Student: The target is a thioesterase domain-containing protein from Parmeliaceae.

Target sequence: MAESKPTALTLAKDFVEALLAGSHDHGFDYELCKAMTVVSASLDPNPRAATRLTVTLAMCNLSGTLHGGAISTLFDVCTTVALATARREGFWEMAGVTRTLSTTCLLPVFPGEEIEIVGEVVQIGKKLAHILAKMTLVRNGKLLATGVHDKANIDPPAAIFGLTSKL

Starting minibinder: GSEEARRVIHAASVNAYYAGHDPDDWKSAKVRRDGDRYIVEITTKDGEVQVYEVTEAQVEAVDALLR

Structure prediction before any mutation:
Amino acid sequence: MAESKPTALTLAKDFVEALLAGSHDHGFDYELCKAMTVVSASLDPNPRAATRLTVTLAMCNLSGTLHGGAISTLFDVCTTVALATARREGFWEMAGVTRTLSTTCLLPVFPGEEIEIVGEVVQIGKKLAHILAKMTLVRNGKLLATGVHDKANIDPPAAIFGLTSKL
Amino acid sequence: GSEEARRVIHAASVNAYYAGHDPDDWKSAKVRRDGDRYIVEITTKDGEVQVYEVTEAQVEAVDALLR
Repeated sequence: MAESKPTALTLAKDFVEALLAGSHDHGFDYELCKAMTVVSASLDPNPRAATRLTVTLAMCNLSGTLHGGAISTLFDVCTTVALATARREGFWEMAGVTRTLSTTCLLPVFPGEEIEIVGEVVQIGKKLAHILAKMTLVRNGKLLATGVHDKANIDPPAAIFGLTSKL
Repeated sequence: GSEEARRVIHAASVNAYYAGHDPDDWKSAKVRRDGDRYIVEITTKDGEVQVYEVTEAQVEAVDALLR
């Protein structure tokens, strides 16, 4: 029997599960990652993933709207989820590290509202990736925030694993 | 074993990045355990030696990402 290749959706969901496992229930972004659901992902024409979550009061600033820091954290994670669908042996295995993360908050978001975050990789090479983020209100599609995430690939060269002394 | 060493080296590349180094310059590695830490000694392609300490928590995080 032929082995099936995982779908982009499966790869995106698995990546979120990996983030949760790595946080050991106490990481900075743990509660945000736990609250999100990956609702779609695709590789064609670009790696793209959409996640959804319902905003809780704990995610809000003192004004009662979704905290700008939470928006930035969601963009960090969700753009990386999109990149994760393009990972393979020798290519962005660690999903990189952030060089620049920019967030533009356009409209307030209130607790109880369901939002969708789309990450789309618009350029990815050996060393750098440029990823766009967009947050919309699920109820009516209104644009709530936009972002840009530039990531650097930090994978070690594959050859080093053949030249490593073992413990 | 070798899979553990691979994860440790991946964890060390994070430390290298924040130290201003480029893992593409890496040629070989020696990995040993020292208590609850791992010591990674990198020899670069031009012969420089770089030493990194990585924690068990860093290795566990890498393991989660690579699975």

Tutor: All structures and effects here come from computational prediction, not measurement.

Student: Is W26F a predicted improvement over the starting design?

Tutor: Yes, and it becomes the baseline. Trp26, in a binder loop, lies against target Pro156, Pro157 and Ile160. Phenylalanine gives up Pro157, while binder Pro23 gains target Ile154. The smaller ring may let the loop settle against this nonpolar patch.

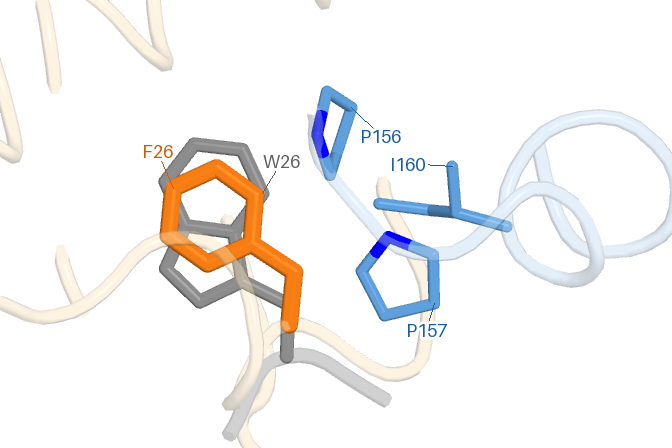
W26F beside target Pro156, Pro157 and Ile160, with the old side chain gray, the new one orange and target residues blue. Only one of the repeated predictions is pictured each time, with dashes for its possible hydrogen bonds; a bond that most other predictions lack is treated as absent in the text.

Student: I'm deciding whether to order R6Y. Is it predicted to bind better or worse?

Tutor: About the same, so the baseline stays. In the binder's first helix, tyrosine replaces arginine's salt bridge to target Glu93 with a hydrogen bond and still touches target Phe161. The charge seems dispensable.

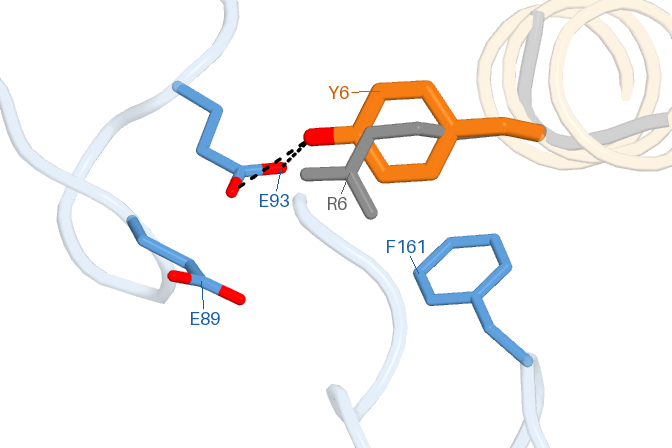
R6Y with target Glu93 and Phe161.

Student: Does D24P help or hurt?

Tutor: It hurts, in the prediction. The binder loop loses its salt bridges from Asp24 to target Lys126 and from Asp22 to target Lys127. Proline only grazes the target, and its rigid ring may distort the loop.

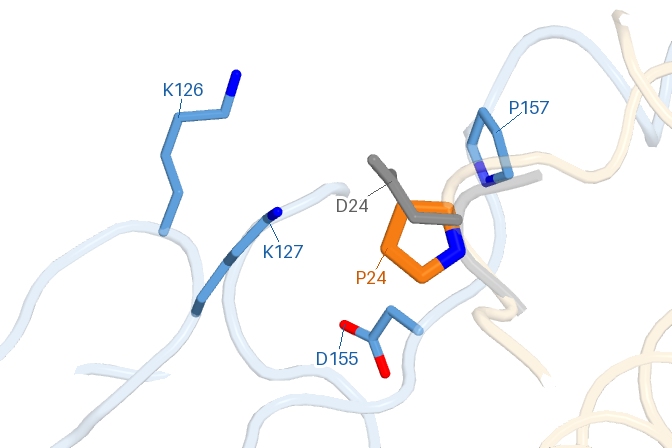
D24P with target Lys126, Lys127, Asp155 and Pro157.

Student: Tell me plainly whether P23V helps or harms predicted binding.

Tutor: Neither, really, so Pro23 stays. Valine covers target Ile154 as proline does. Both of those loop salt bridges disappear here too, so their loss alone probably doesn't explain D24P.

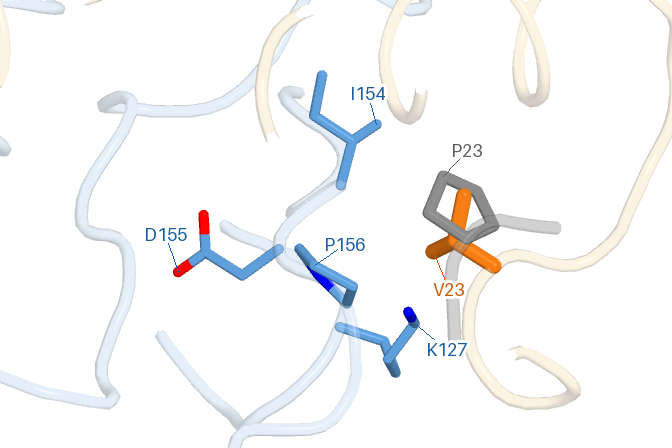
P23V with target Ile154 and Lys127.

Student: Does I9H improve on the baseline?

Tutor: No, it's a large predicted step backward. Ile9, in the first helix, nestles among target Pro156, Ile160, Phe161 and Thr164. Histidine hydrogen-bonds to Thr164 but loses Pro156, and binder Ala29 loses its backbone bond to target Leu163. A polar ring probably suits this greasy site poorly.

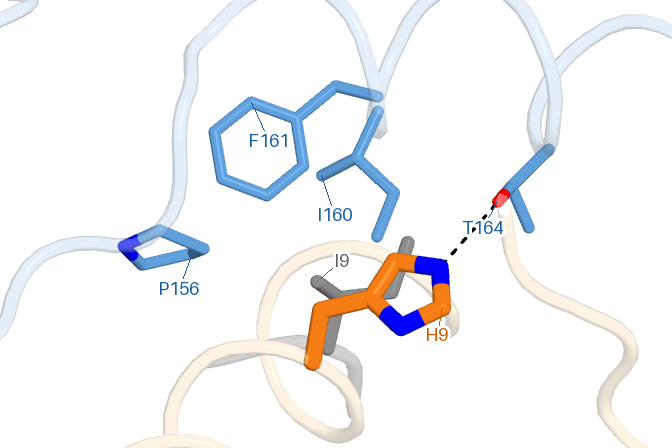
I9H with target Pro156, Ile160, Phe161 and Thr164.

Student: Should I expect better or worse binding from a mutant with D24S, F26W, A29V and L65F?

Tutor: Worse; predicted binding drops. Binder Phe65, in the second helix, adds target Leu19 and Met94, but Ser24 trades a salt bridge for a hydrogen bond, Trp26 undoes the earlier change, and Val29 loses the first strand's backbone bonds to target Leu163 and Ser165. This mutant can't separate their effects.

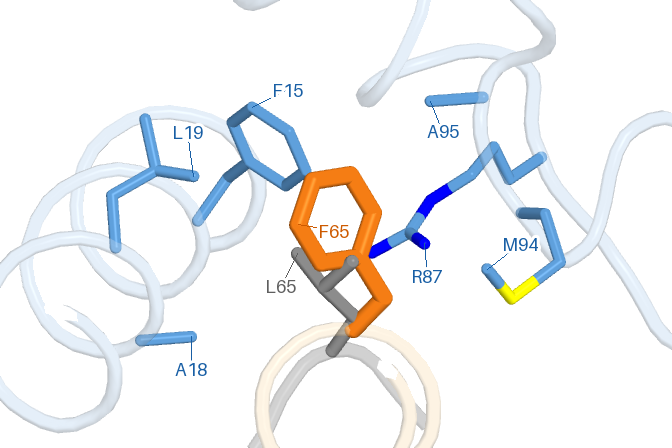
L65F with target Phe15, Leu19, Arg87 and Met94.

Student: Do Y17H, K27G, K30H and K45S together help or hurt?

Tutor: They're predicted to hurt. In the first helix, His17 keeps tyrosine's contacts with target Val97 and Ile154 but misses Ala152. Binder His30 gains a hydrogen bond to target Ser165, yet several contacts with target Leu167 vanish. Binder positions 27 and 45 hardly reach the target. No single change can be blamed.

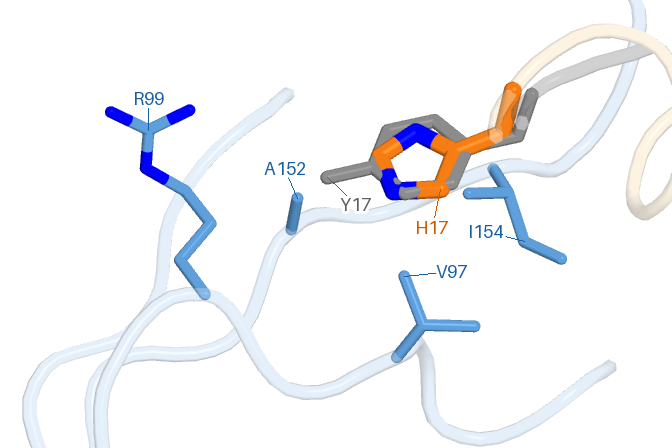
Y17H with target Val97, Ala152 and Ile154.

Student: Plainly, does L65V help or harm?

Tutor: Neither, by prediction, so Leu65 remains. Valine exchanges target Phe15 for Met94 and keeps the backbone hydrogen bond to target Arg87. One nonpolar contact seems to substitute for another.

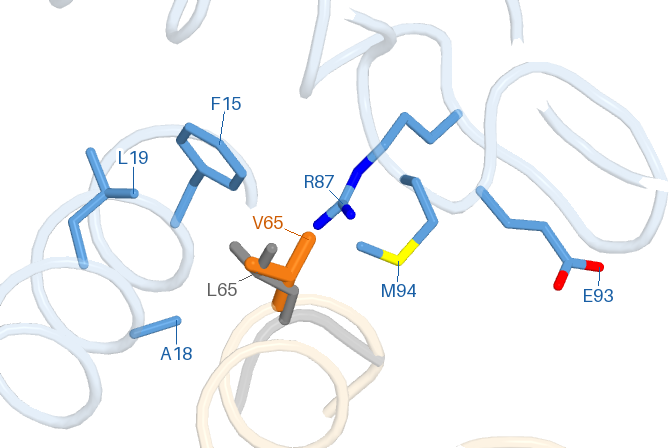
L65V with target Phe15, Arg87 and Met94.

Student: Is A29V alone an improvement?

Tutor: No, it's a predicted step backward. Ala29 touches target Ile160 and pairs its backbone with target Leu163 and Ser165. Valine adds target Thr164 but loses that pairing, and binder Ser28 leaves Leu163. Extra bulk probably shifts the strand, which may also have hurt the earlier mutant containing it.

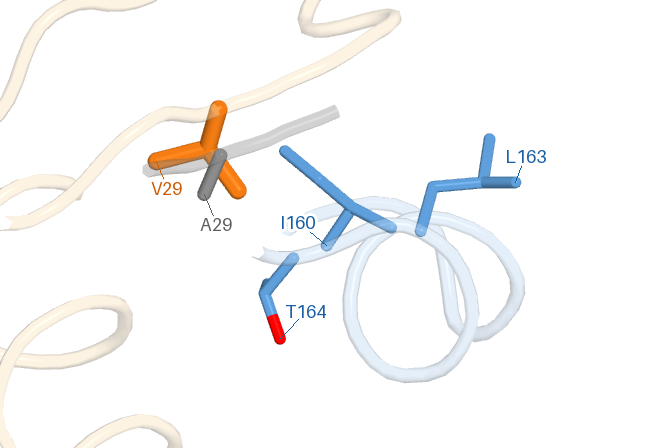
A29V with target Ile160, Leu163 and Thr164.

Student: Before I order H10F with V14R, is it expected to bind better or worse?

Tutor: Better; predicted binding improves, and both enter the baseline. In the first helix, Phe10 loses histidine's hydrogen bond to target Glu93 but keeps target Met94, Pro156 and Phe161 and adds Asp155. Arg14 retains valine's contact with target Ile154 and reaches Met94. Binder Ser13 regains its hydrogen bond to Ile154's backbone. Fuller nonpolar coverage may explain it, though the credit belongs to the pair.

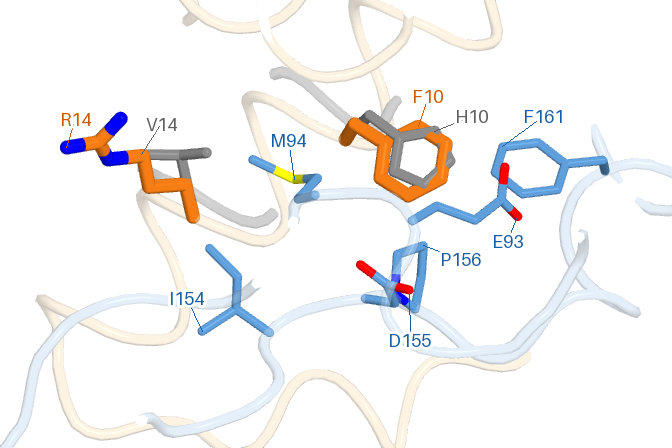
H10F and V14R with target Glu93, Met94, Ile154, Asp155, Pro156 and Phe161.

Student: Do F10Y, D22E, K30R and Y38F help or hurt?

Tutor: They hurt, according to the prediction. Binder Tyr10 hydrogen-bonds to target Glu93 but loses Asp155, and binder Glu22 drops the salt bridge to target Lys127. Binder positions 30 and 38 have little or no contact either way. The new hydrogen bond doesn't rescue the combination.

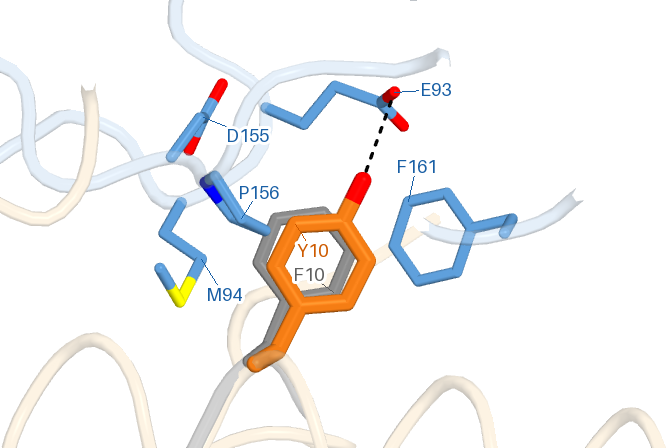
F10Y with target Glu93, Met94, Asp155, Pro156 and Phe161.

Student: Tell me whether V8W, Y18M, A29H and V31P help or harm.

Tutor: They harm predicted binding badly. Binder His29 and Pro31 lose the strand's backbone bonds to target Leu163, Ser165 and Leu167. Proline has no amide hydrogen to donate, and histidine may crowd the pairing. Binder Trp8 and Met18 make no lasting contact, so I suspect the strand, without proof.

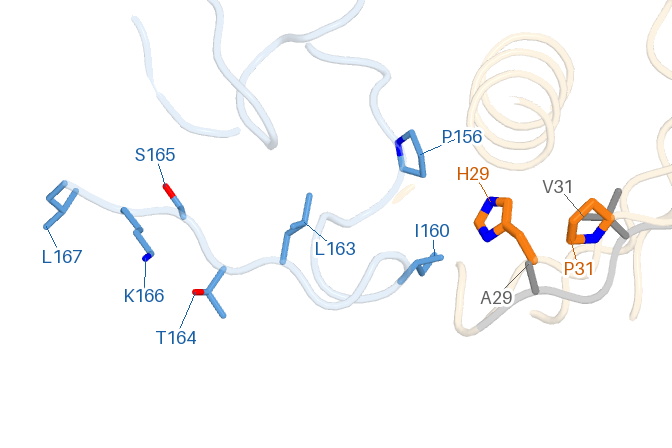
A29H and V31P with target Ile160 and Leu163 through Leu167.

Student: Is the mutant with G1S, A5D, V31I and D46S an improvement?

Tutor: Yes, a predicted improvement, and all four carry forward. Binder Ile31 keeps valine's backbone bond to target Leu167, adds one to Ser165 and leans against Thr164. Binder Asp5 merely brushes that threonine, and positions 1 and 46 stay clear of the target. Isoleucine suits strands and is the likeliest contributor, though it isn't isolated.

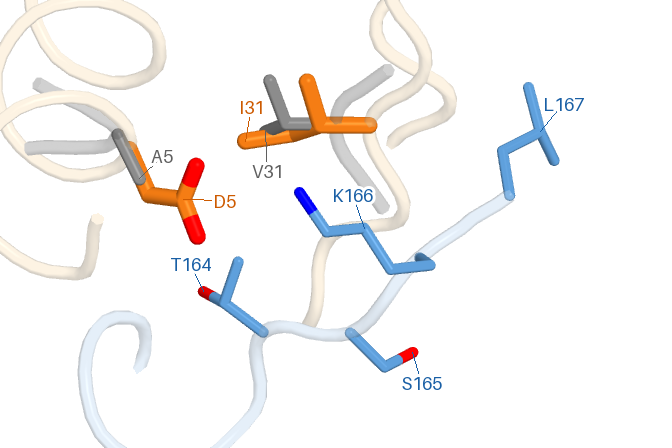
V31I and A5D with target Thr164 through Leu167.

Student: Would a mutant with Y17F, I39L, I42K and R67Q be modelled as binding better or worse?

Tutor: Far worse, and the prediction finds no reliable placement for it, so its contacts are unknown. Phenylalanine lacks the hydroxyl that links binder Tyr17 to target Arg99. In the binder's second strand, Ile39 touches target Leu167, and lysine replacing Ile42 might disturb the fold. Binder Arg67 has no lasting contact. The cause remains open.

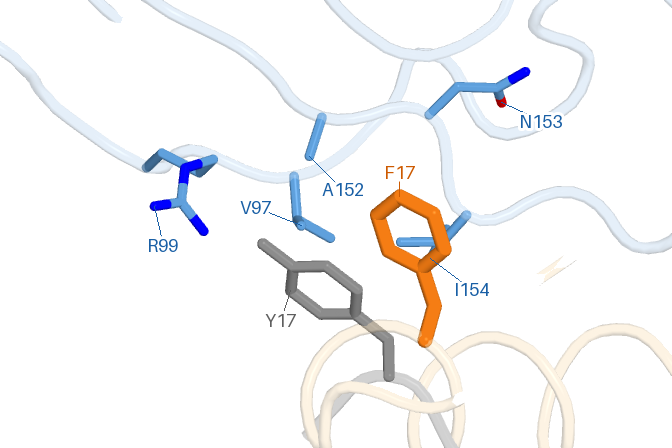
Y17F, laid onto the baseline's pose, with target Val97, Arg99, Ala152 and Ile154.

Student: Does D24E help or hurt?

Tutor: Neither, in the prediction, so Asp24 stays. Glutamate keeps the salt bridge to target Lys126 while losing contact with Lys127. The loop seems to accept either acid.

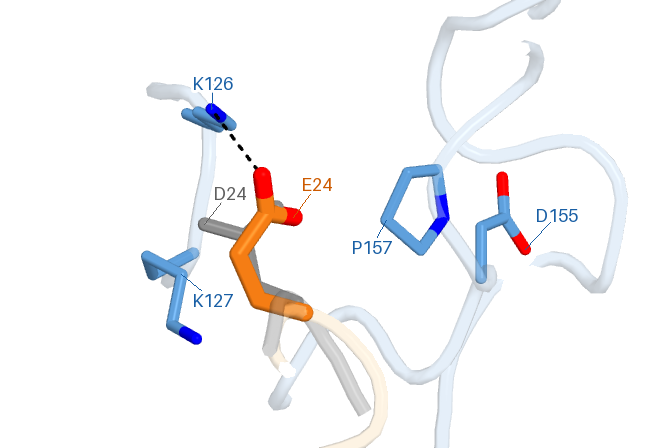
D24E with target Lys126 and Lys127.

Student: Plainly, do R14S, A29I, L65M and R67E help or harm?

Tutor: They do great harm to predicted binding. Binder Ser14 all but loses target Ile154. Ile29 preserves the backbone pairing, but binder Ser28 leaves target Leu163 and Ile9 leaves target Ile160, as with A29V. Binder Met65 adds target Met94, and Glu67 stays clear. Lost coverage and crowding are plausible causes, though inseparable here.

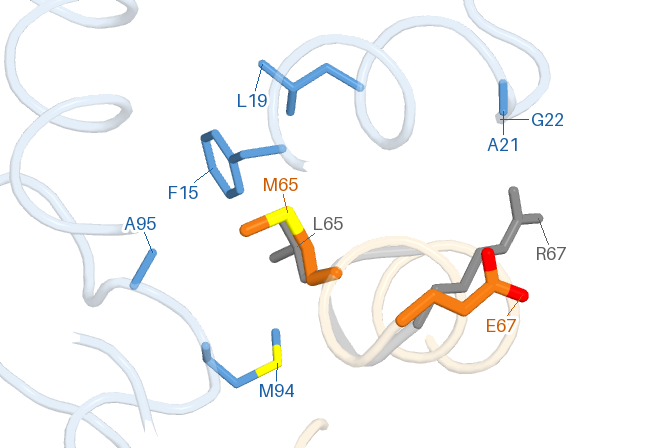
L65M and R67E with target Phe15, Leu19 and Met94.

Student: Is S13Y with L66M an improvement?

Tutor: No, a big step backward in the prediction. In the first helix, Tyr13 loses serine's hydrogen bond to the backbone of target Ile154 and extends toward Pro157 and Ile160, while binder Ile9, Tyr17 and Tyr18 shed contacts. Binder Met66 touches target Glu93 and Met94 just as leucine does, so I suspect the large ring wedges the helix away.

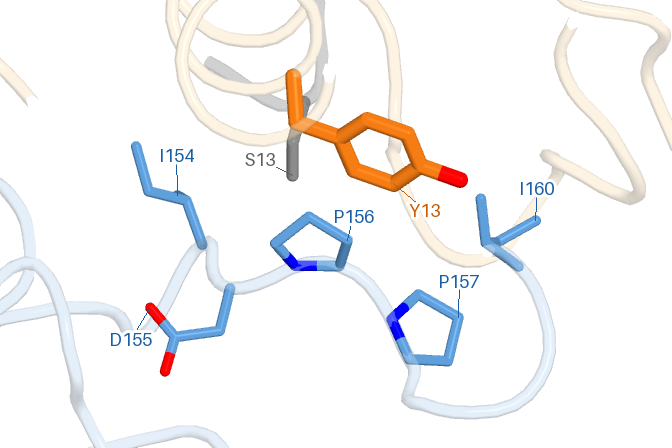
S13Y with target Ile154, Pro156, Pro157 and Ile160.

Student: I'm weighing an order of D5A, R14H, V62A and D63E. Is predicted binding better or worse?

Tutor: Worse; it drops. Binder His14 still meets target Ile154, and Ala62 still meets target Met94, while positions 5 and 63 make little or no contact. Binder Ser13 loses its hold on target Ile154 and Pro156, but the contacts don't reveal which change is responsible.

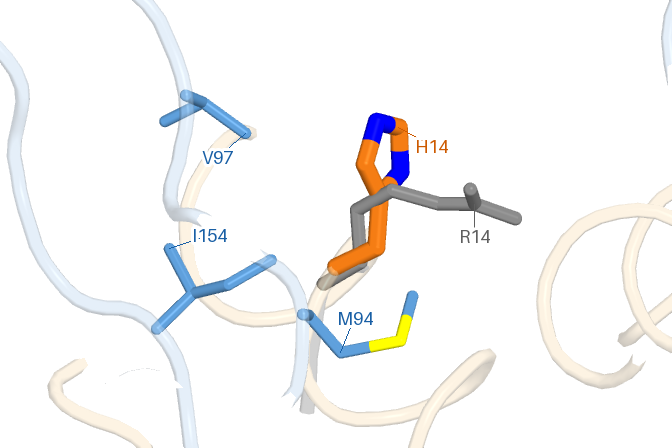
R14H with target Met94, Val97 and Ile154.

Student: Which design comes out best overall?

Tutor: The one carrying G1S, A5D, H10F, V14R, W26F, V31I and D46S. It is predicted to bind far better than the starting design, with a confidently modelled interface.

Final sequence: SSEEDRRVIFAASRNAYYAGHDPDDFKSAKIRRDGDRYIVEITTKSGEVQVYEVTEAQVEAVDALLR

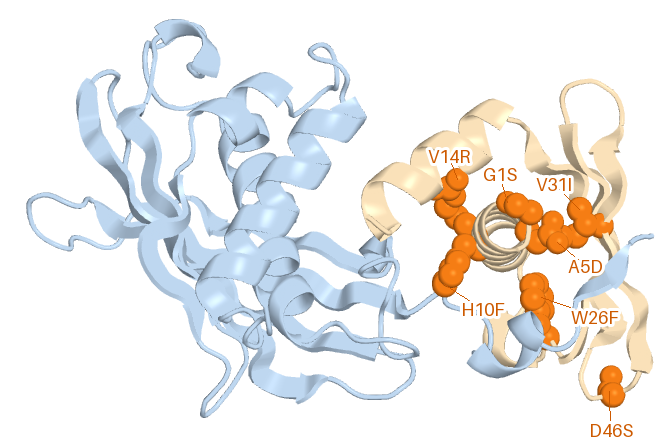
The final complex, with the target pale blue, the binder pale orange and side chains that differ from the start as orange spheres.

Student: What does this target want from a binder?

Tutor: The predictions favor nonpolar coverage of target Pro156, Ile160 and Phe161 by binder Ile9, Phe10 and Phe26. Around target Ile154, they favor a small hydrogen-bonding Ser13, the long side chain of Arg14, and Tyr17, which also reaches target Val97 and Arg99. They favor a binder strand paired with target Leu163 through Leu167, with little Ala29 and branched Ile31. Preferences at binder positions 10, 13, 14, 17 and 31 rest on combined changes and are less certain.

There is more freedom at the binder's edges: position 6 accepts arginine or tyrosine, 23 proline or valine, 24 either acid, and 65 leucine or valine. The predictions argue against histidine at 9, proline at 24 and extra bulk at 29, and more tentatively against a large ring at 13 or proline at 31.